Antibody substitutions against an archaeal pectin degradation protein

The starting design was an antibody Fv: VH: QVQLVQSGAEVKKPGASVKVSCKAFGYTFTGDFLHWVRQAPGQGLEWVGWIKPKGGSTRYAQKFQGRVTMTRDTSISTAYMELSRLRSDDTAVYYCARLPTSTIDSDDSWGQGTMVTVSS VL: DIQMTQSPSSVSASVGDRVTIACQASQYIEEYLNWYQQRPGKAPQLLIYKADSLESGVPSRFSGSGSGTDFTLTINSLQPEDFATYYCQQNFVFPLTFGGGTKLEIK

Its target was a pectin degradation protein from Archaea: MNVTEWDDPDRIDDLPGGERRVLAATDELMLVHYSLEAGAEGEPHAHDETTQATFVIEGALELRGERSRTLEAGDSYVVPPGTVHGVRALEPCRVIDAFTPPLGAYTSE

Structure prediction before any mutation:
């Protein structure tokens, strides 16, 4: 069992308009928390081999993909490998991403 | 064909409340956000807020916080906007609308508008 | 809140003229800018979304441009049916906000 406390994360990265907090991870699955300011976004992208699940903890988030949707706290989505997706915070947001397998760029060592 | 049909015009006294309805046709009511926008006579457009019909969550522009309540009845695909403690500067046409997303597709649909007149 | 400032507030022009309407956001909004046409007594209708994309069924004489904070709606070869009021609107963040409108008068 791998337990990660909020105050002792695996890694914290500053982002334009936000913060990424890498939480519990194994070589099969990774949890990542994001805090996003209003207007924060990333360029649409796809993961080659990783499935991403996202859960909105707080705020309103625009999901961009095949069809744009506005999500709010309690909403979730799953992005299979190779699917182009992007998000933009319509207000301050907190989200959890789960990646399986983990994204190599986020692993510590 | 998407259509939003609103309730008829209303005349109210200062201090009263008004409740405007918006009935949706031609799309899945619980699958999209519904916005309310108003327009005072001879003036521009002003966003009042939105309701998510699935679950009933809302967001209001700060100007209306504490005076506006948005609700819905999903069994009849109808949204409502209630504005309380009316004053003369609340006189406006009130629209319900589906507003466009940031994608190539746009889901732009407006109700016909409901004139609310507040006079003594 | 992001303020949207339109100019001019009104313009008179002749059929066949080129008309340009400006919209300025108080903060950076990328390309999240929409243009609406509102004919007298009617609800607004979307003309352009994401700064420069024409809504289906909108004549090609309408075009939009701009990014960041400064945006333009252009009507090339004005037609009689273009008599209306035009609004810009940002959907970058909540609250959604509209410009004050530009009334286009033919003649």
């Amino acid at each position: 069992m791998n337990v990660t406390e909020w105050d002792d994360p695996d890694r914290i990265d500053d982002l334009p308009g936000g913060e990424r907090r890498v939480l519990a991870a194994t070589d099969e699955l990774m949890l990542v928390h994001y805090s996003l300011e209003a207007g924060a976004e990333g360029e649409p992208h796809a993961h080659d081999e990783t499935t991403q699940a996202t859960f909105v903890i707080e705020g309103a988030l625009e999901l961009r993909g095949e069809r744009s949707r506005t999500l709010e706290a309690g909403d979730s989505y799953v992005v299979p490998p190779g699917t182009v997706h992007g998000v933009r915070a319509l207000e301050p947001c907190r989200v959890i991403d789960a990646f399986t397998p983990p994204l190599g760029a986020y692993t510590s060592e | 064909q998407v259509q939003l049909v609103q309730s008829g015009a209303e005349v109210k006294k200062p201090g009263a409340s008004v409740k405007v309805s918006c009935k949706a046709f031609g799309y899945t009511f619980t699958g999209d956000f519904l916005h309310w926008v108003r327009q005072a006579p001879g003036q521009g457009l002003e966003w009042v807020g939105w309701i998510k019909p699935k679950g009933g969550s809302t967001r209001y522009a700060q100007k209306f916080q504490g005076r506006v309540t948005m609700t819905r009845d999903t069994s009849i695909s109808t949204a409502y906007m209630e504005l309380s403690r009316l004053r003369s500067d609340d006189t406006a046409v009130y629209y319900c609308a589906r507003l466009p997303t940031s994608t190539i597709d746009s889901d732009d649909s407006w109700g016909q508008g409901t004139m609310v007149t507040v006079s003594s | 809140d992001i303020q949207m400032t339109q100019s001019p507030s009104s313009v008179s022009a002749s059929v066949g003229d080129r008309v340009t309407i400006a919209c300025q956001a108080s903060q950076y909004i990328e390309e999240y800018l929409n243009w609406y046409q509102q004919r007298p007594g009617k609800a607004p209708q979307l003309l352009i979304y994401k700064a420069d994309s024409l809504e289906s069924g909108v004549p090609s004489r309408f075009s939009g441009s701009g990014s960041g904070t400064d945006f333009t709606l252009t009507i090339n070869s004005l037609q009689p049916e273009d008599f209306a009021t035009y609004y810009c609107q940002q959907n970058f963040v909540f609250p959604l906000t509209f410009g004050g409108g530009t009334k286009l008068e033919i003649k």

All structures and binding effects here were computed, not measured. Residues are numbered sequentially along each chain, not by an antibody scheme.

The heavy-chain CDR-H2 loop faced the acidic target residues E72, D75 and E91, while CDR-H1 rested on target T70 and CDR-H3 met target E62 and S68. The light-chain loops gathered around target R88 and L90. Each round altered the best design so far, called the template.

1. Heavy-chain S102D and D107W replaced a serine hydrogen-bonded to target E62 and an aspartate that grazed target R67. This binder was a weaker predicted hit than the template. It could not be placed reliably, but aspartate beside target E62 may have brought charge repulsion.

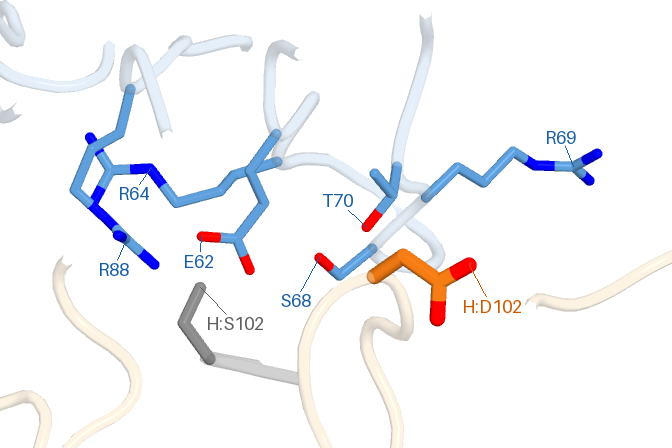
Heavy-chain S102D is overlaid on the template's pose near target E62, R64 and S68, with the old side chain gray, the new one orange and target residues blue. Here and below, any dashes link polar atoms that lie close in one sampled model; the description keeps to bonds found in a majority of the models.

2. Heavy-chain F33T removed the ring lying against target T70. The substitution was predicted to be unfavorable for binding. No dependable pose emerged; threonine was probably too small to supply the same packing.

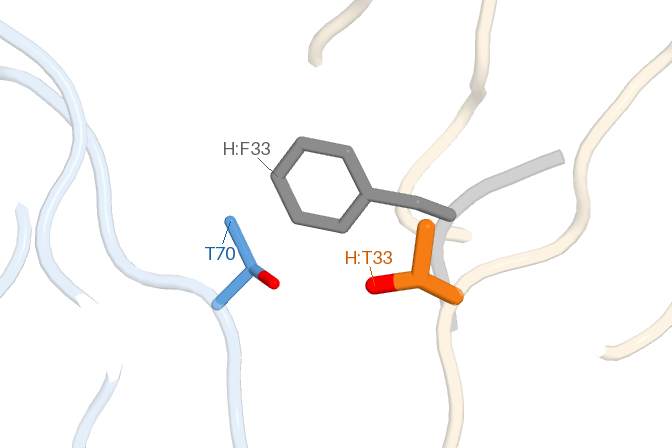
Heavy-chain F33T is shown with target T70.

3. Heavy-chain F33D and S102R changed the residues touching target T70 and E62, respectively. For this variant, the computed strength of binding shrank. Its placement was uncertain, and although losing the ring again was a plausible cost, the arginine may also have contributed.

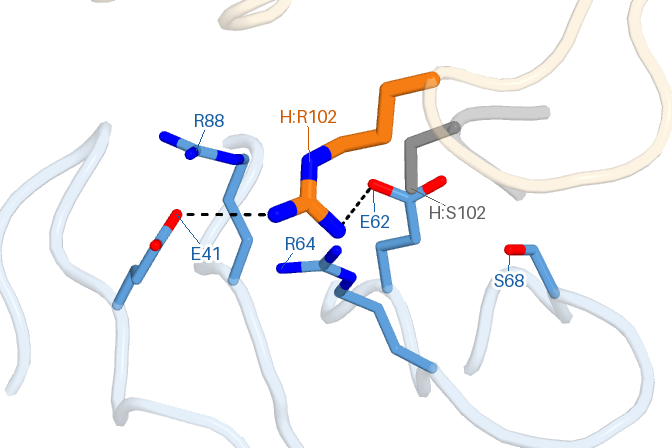
Heavy-chain S102R appears with target E62, R64 and R88.

4. Heavy-chain F33T, at the contact with target T70, was paired with S57R, which replaced a hydrogen-bond partner of target E72. The binder was modelled as a weaker hit than the template. Its contacts were unresolved, but offering that glutamate a positive charge apparently could not make up for the missing ring.

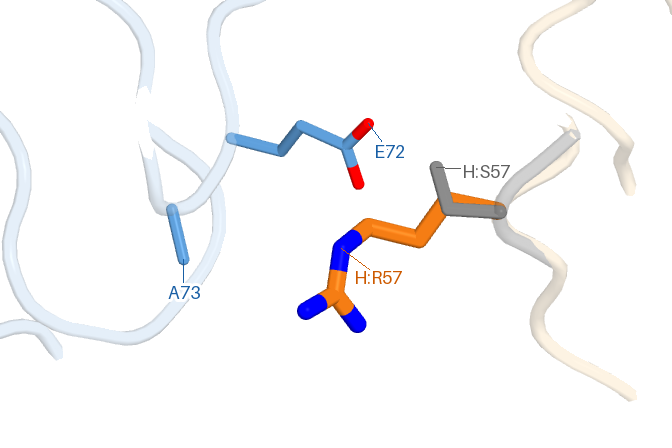
Heavy-chain S57R is laid onto the template's pose beside target E72 and A73.

5. Heavy-chain K52Y replaced a lysine that formed salt bridges with target E72 and D75. It was computed to be unfavorable for binding. No clear pose resulted, though a neutral ring would presumably complement these carboxylates less well than lysine.

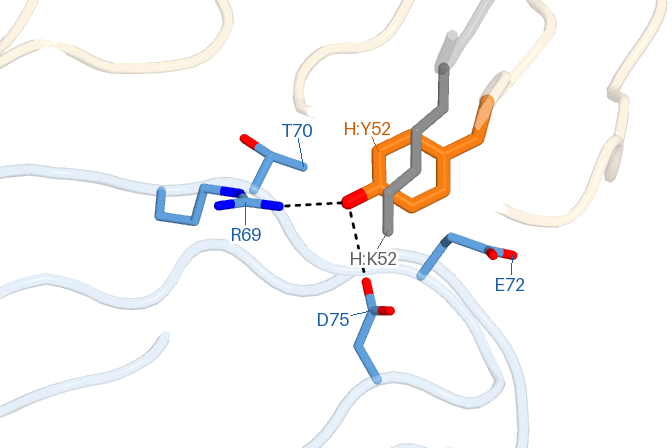
Heavy-chain K52Y is drawn with target T70, E72 and D75.

6. Heavy-chain S57D and R59Q altered a serine hydrogen-bonded to target E72 and an arginine salt-bridged to target E91. Predicted binding strength fell. The geometry was uncertain, but both substitutions made the loop more negative, probably a poor match for an acidic surface.

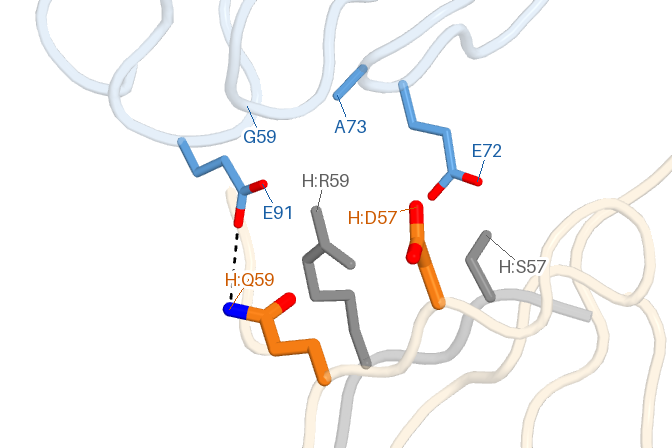
Heavy-chain S57D and R59Q appear with target E72 and E91.

7. Heavy-chain T101F changed a residue resting on target S68, and light-chain F92Y one lying against target G39 and R88. The binder was a weaker predicted hit than the template. With no trustworthy pose, contacts could not explain why.

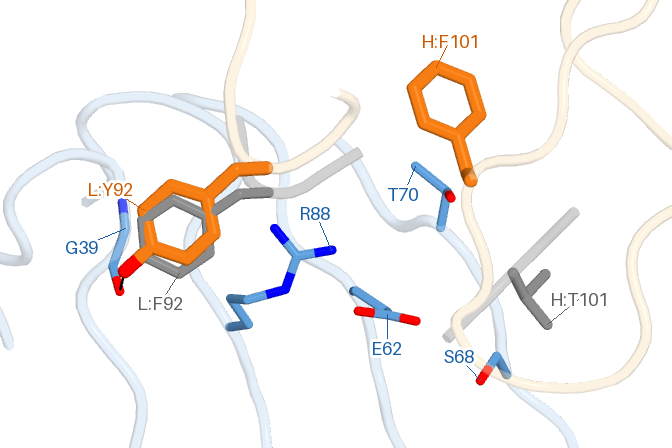
Light-chain F92Y and heavy-chain T101F are shown with target G39, S68 and R88.

8. Heavy-chain G55R added a side chain where glycine had made no lasting contact. It was predicted to be favorable for binding and entered the template. The arginine lay against target E72, formed salt bridges with E72 and D75, and hydrogen-bonded to the A73 backbone. This charge pairing likely outweighed the loss of the hydrogen bond between heavy-chain S102 and target E62.

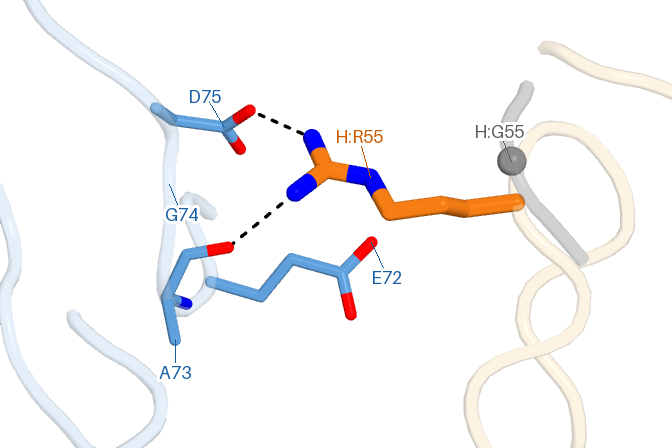
Heavy-chain G55R is drawn with target E72, A73 and D75.

9. Heavy-chain R55N replaced that salt-bridging arginine, and S102R a serine now touching target T70. Computed binding strength shrank sharply. The variant had no reliable placement; surrendering the salt bridges probably hurt, though S102R was never tested alone.

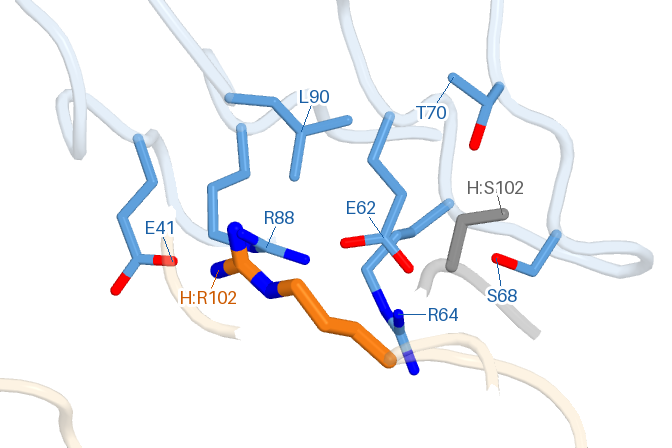
Heavy-chain S102R is superimposed on the template's pose near target E62, T70 and R88.

10. Heavy-chain R59T removed the charge paired with target E91, while light-chain Y32A removed a tyrosine that lay against and hydrogen-bonded to target R88. This binder was a far weaker predicted hit than the template. Its pose was unresolved, and either loss could have been responsible.

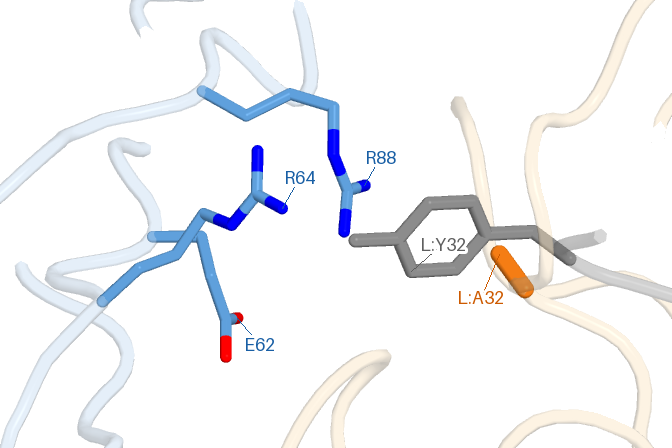
Light-chain Y32A appears with target E62, R64 and R88.

11. Light-chain N91F and F94W replaced an asparagine that skimmed target R88 and L90 and a phenylalanine seated on target A60 and L90. The pair was modelled as favorable for binding and was carried forward. Light-chain F91 made a backbone hydrogen bond to target R88, and W94 kept the old contacts while reaching target T70 and E91. Heavy-chain T103 also engaged target E62, although light-chain F92 and V93 lost some packing. Tryptophan's broader ring may have covered this patch better, but neither substitution was isolated.

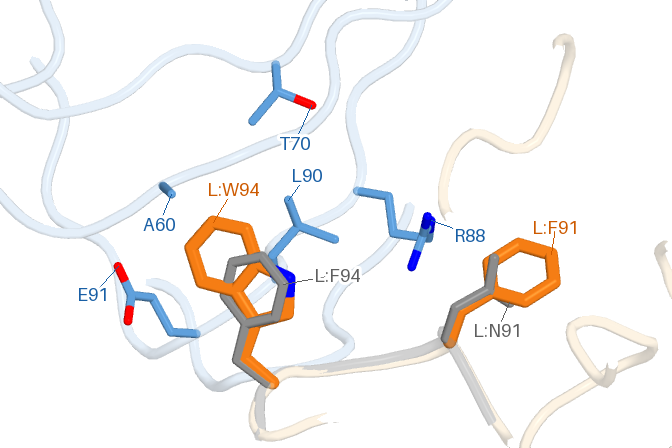
Light-chain F94W and N91F are shown with target A60, T70, R88, L90 and E91.

12. Heavy-chain S102T and I104Q changed a serine now hydrogen-bonded to target S68 and an isoleucine resting on target R67 and S68. Predicted binding strength grew, and both joined the template. The threonine packed against target E62 and S68. The glutamine retained isoleucine's packing and added hydrogen bonds to the target's S68 side chain and G65 and S68 backbone. Together they probably fitted this polar surface more closely.

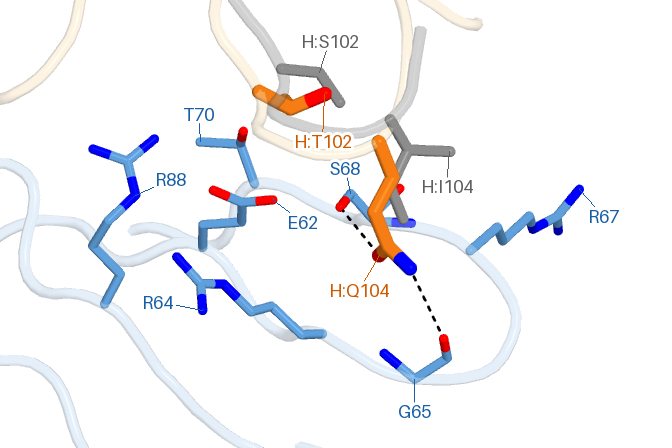
Heavy-chain I104Q and S102T appear with target E62, G65, R67 and S68.

13. Heavy-chain R59N replaced an arginine now bridging target E72 and E91, and light-chain V93T a valine touching target A38. The binder was computed to be a much weaker hit than the template. No convincing pose emerged. Lost charge pairing was a plausible cause, as in rounds 6 and 10, but so was a hydroxyl at a nonpolar contact.

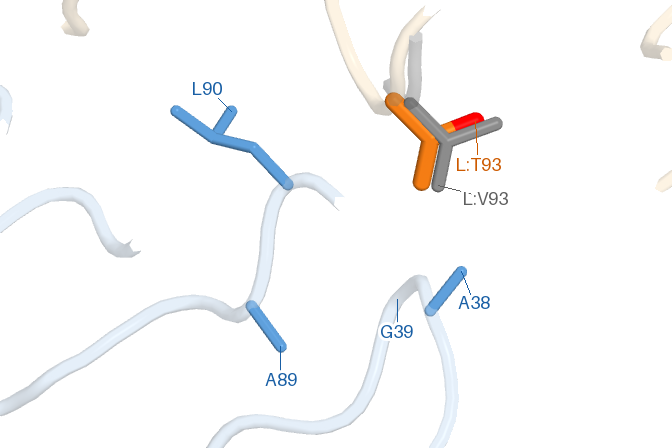
Light-chain V93T is drawn with target A38 and L90.

14. Light-chain F91Y and F92M changed residues whose backbones hydrogen-bonded to target R88, with F92 also covering target G39. The pair was predicted to be unfavorable for binding. Those contacts survived and methionine added packing against target R88, so local contacts gave no explanation. Farther away, heavy-chain R59 lost its salt bridge to target E72, and heavy-chain T103 its hydrogen bond to target R64.

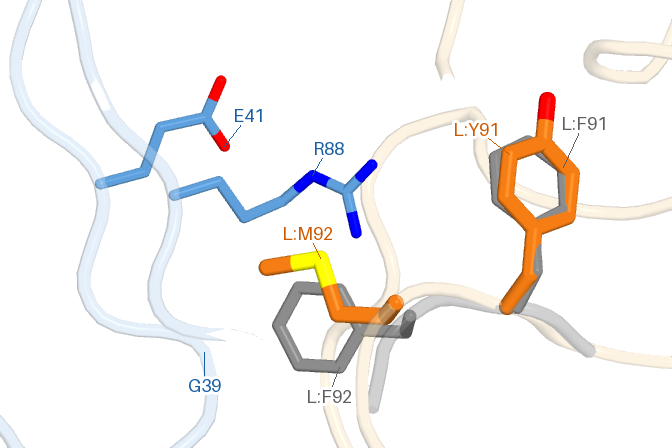
Light-chain F92M and F91Y appear with target G39, E41 and R88.

15. Heavy-chain T103E replaced a threonine hydrogen-bonded to target E62 and R64, while light-chain W94F reverted the ring spanning target A60, T70, L90 and E91. Modelled binding strength declined. The new glutamate sat near the like charge of target E62, and phenylalanine touched only target L90. Repulsion and reduced packing may both have mattered.

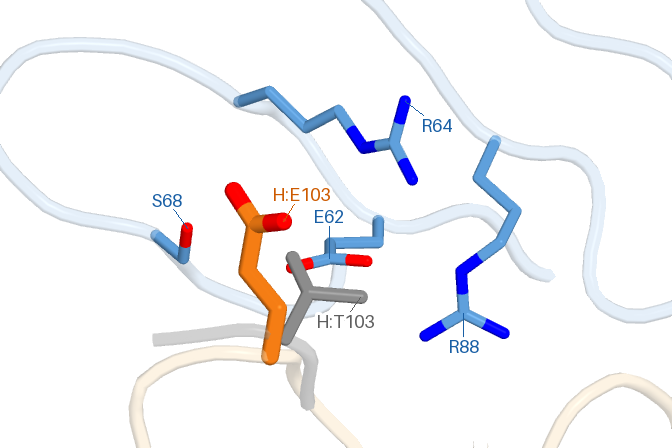
Heavy-chain T103E is shown with target E62 and R64.

16. Heavy-chain Q104L changed the glutamine bonded to target G65 and S68, and light-chain F92V the ring over target G39. This binder was a far weaker predicted hit than the template. Leucine still packed against target R67 and S68 but lacked the hydrogen bonds, while valine no longer reached target G39. The cost likely came from one or both losses.

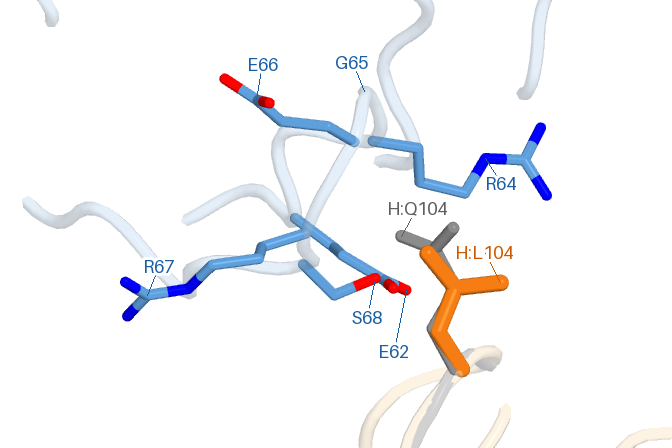
Heavy-chain Q104L is drawn with target G65, R67 and S68.

17. Light-chain E30N and V93I replaced a glutamate near target E41 and the valine against target A38. The pair was computed to be favorable for binding and was kept. Asparagine hydrogen-bonded to target E41, and isoleucine reached target L90 as well as A38. Relieved repulsion and added packing probably outweighed the loss of the hydrogen bond from heavy-chain T103 to target R64.

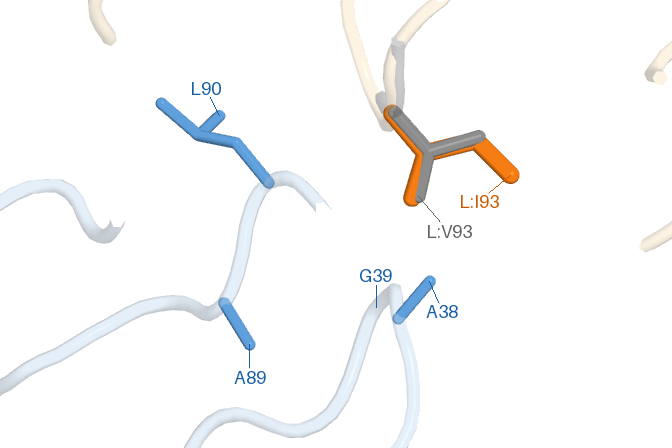
Light-chain V93I appears with target A38 and L90.

The best design carried heavy-chain G55R, S102T and I104Q with light-chain E30N, N91F, V93I and F94W, and was predicted to bind far better than the start: VH: QVQLVQSGAEVKKPGASVKVSCKAFGYTFTGDFLHWVRQAPGQGLEWVGWIKPKRGSTRYAQKFQGRVTMTRDTSISTAYMELSRLRSDDTAVYYCARLPTTTQDSDDSWGQGTMVTVSS VL: DIQMTQSPSSVSASVGDRVTIACQASQYINEYLNWYQQRPGKAPQLLIYKADSLESGVPSRFSGSGSGTDFTLTINSLQPEDFATYYCQQFFIWPLTFGGGTKLEIK

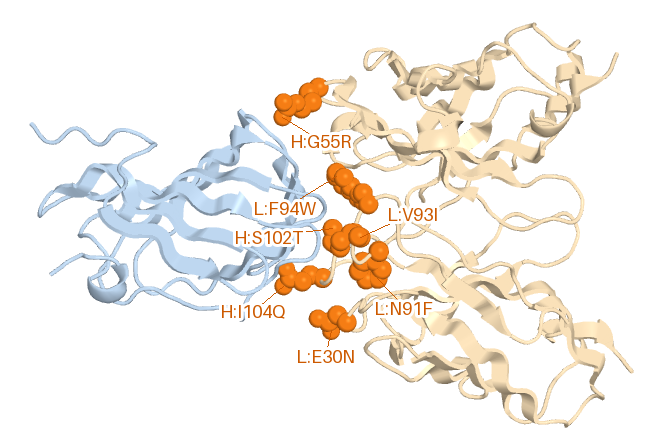
The final complex shows the target in pale blue and the binder in pale orange, with side chains that differ from the start as orange spheres.

Against target E72, D75 and E91, the predictions favored positive charge from heavy-chain K52, R55 and R59, with the ring of heavy-chain F33 on target T70. Heavy-chain positions 33, 52 and 55 had the clearest evidence, since each was changed alone; the other preferences rested on paired substitutions.

Around target E62 and the G65 to S68 loop, the predictions favored neutral polar side chains: heavy-chain T102, T103 and Q104. Around target R88 and L90, they favored aromatic or bulky nonpolar ones: light-chain Y32, F91, F92, I93 and W94. Neutral light-chain N30 suited target E41. They argued against placing acidic side chains beside target glutamates, stripping positive charge from CDR-H2, and shrinking the rings that lay against the target.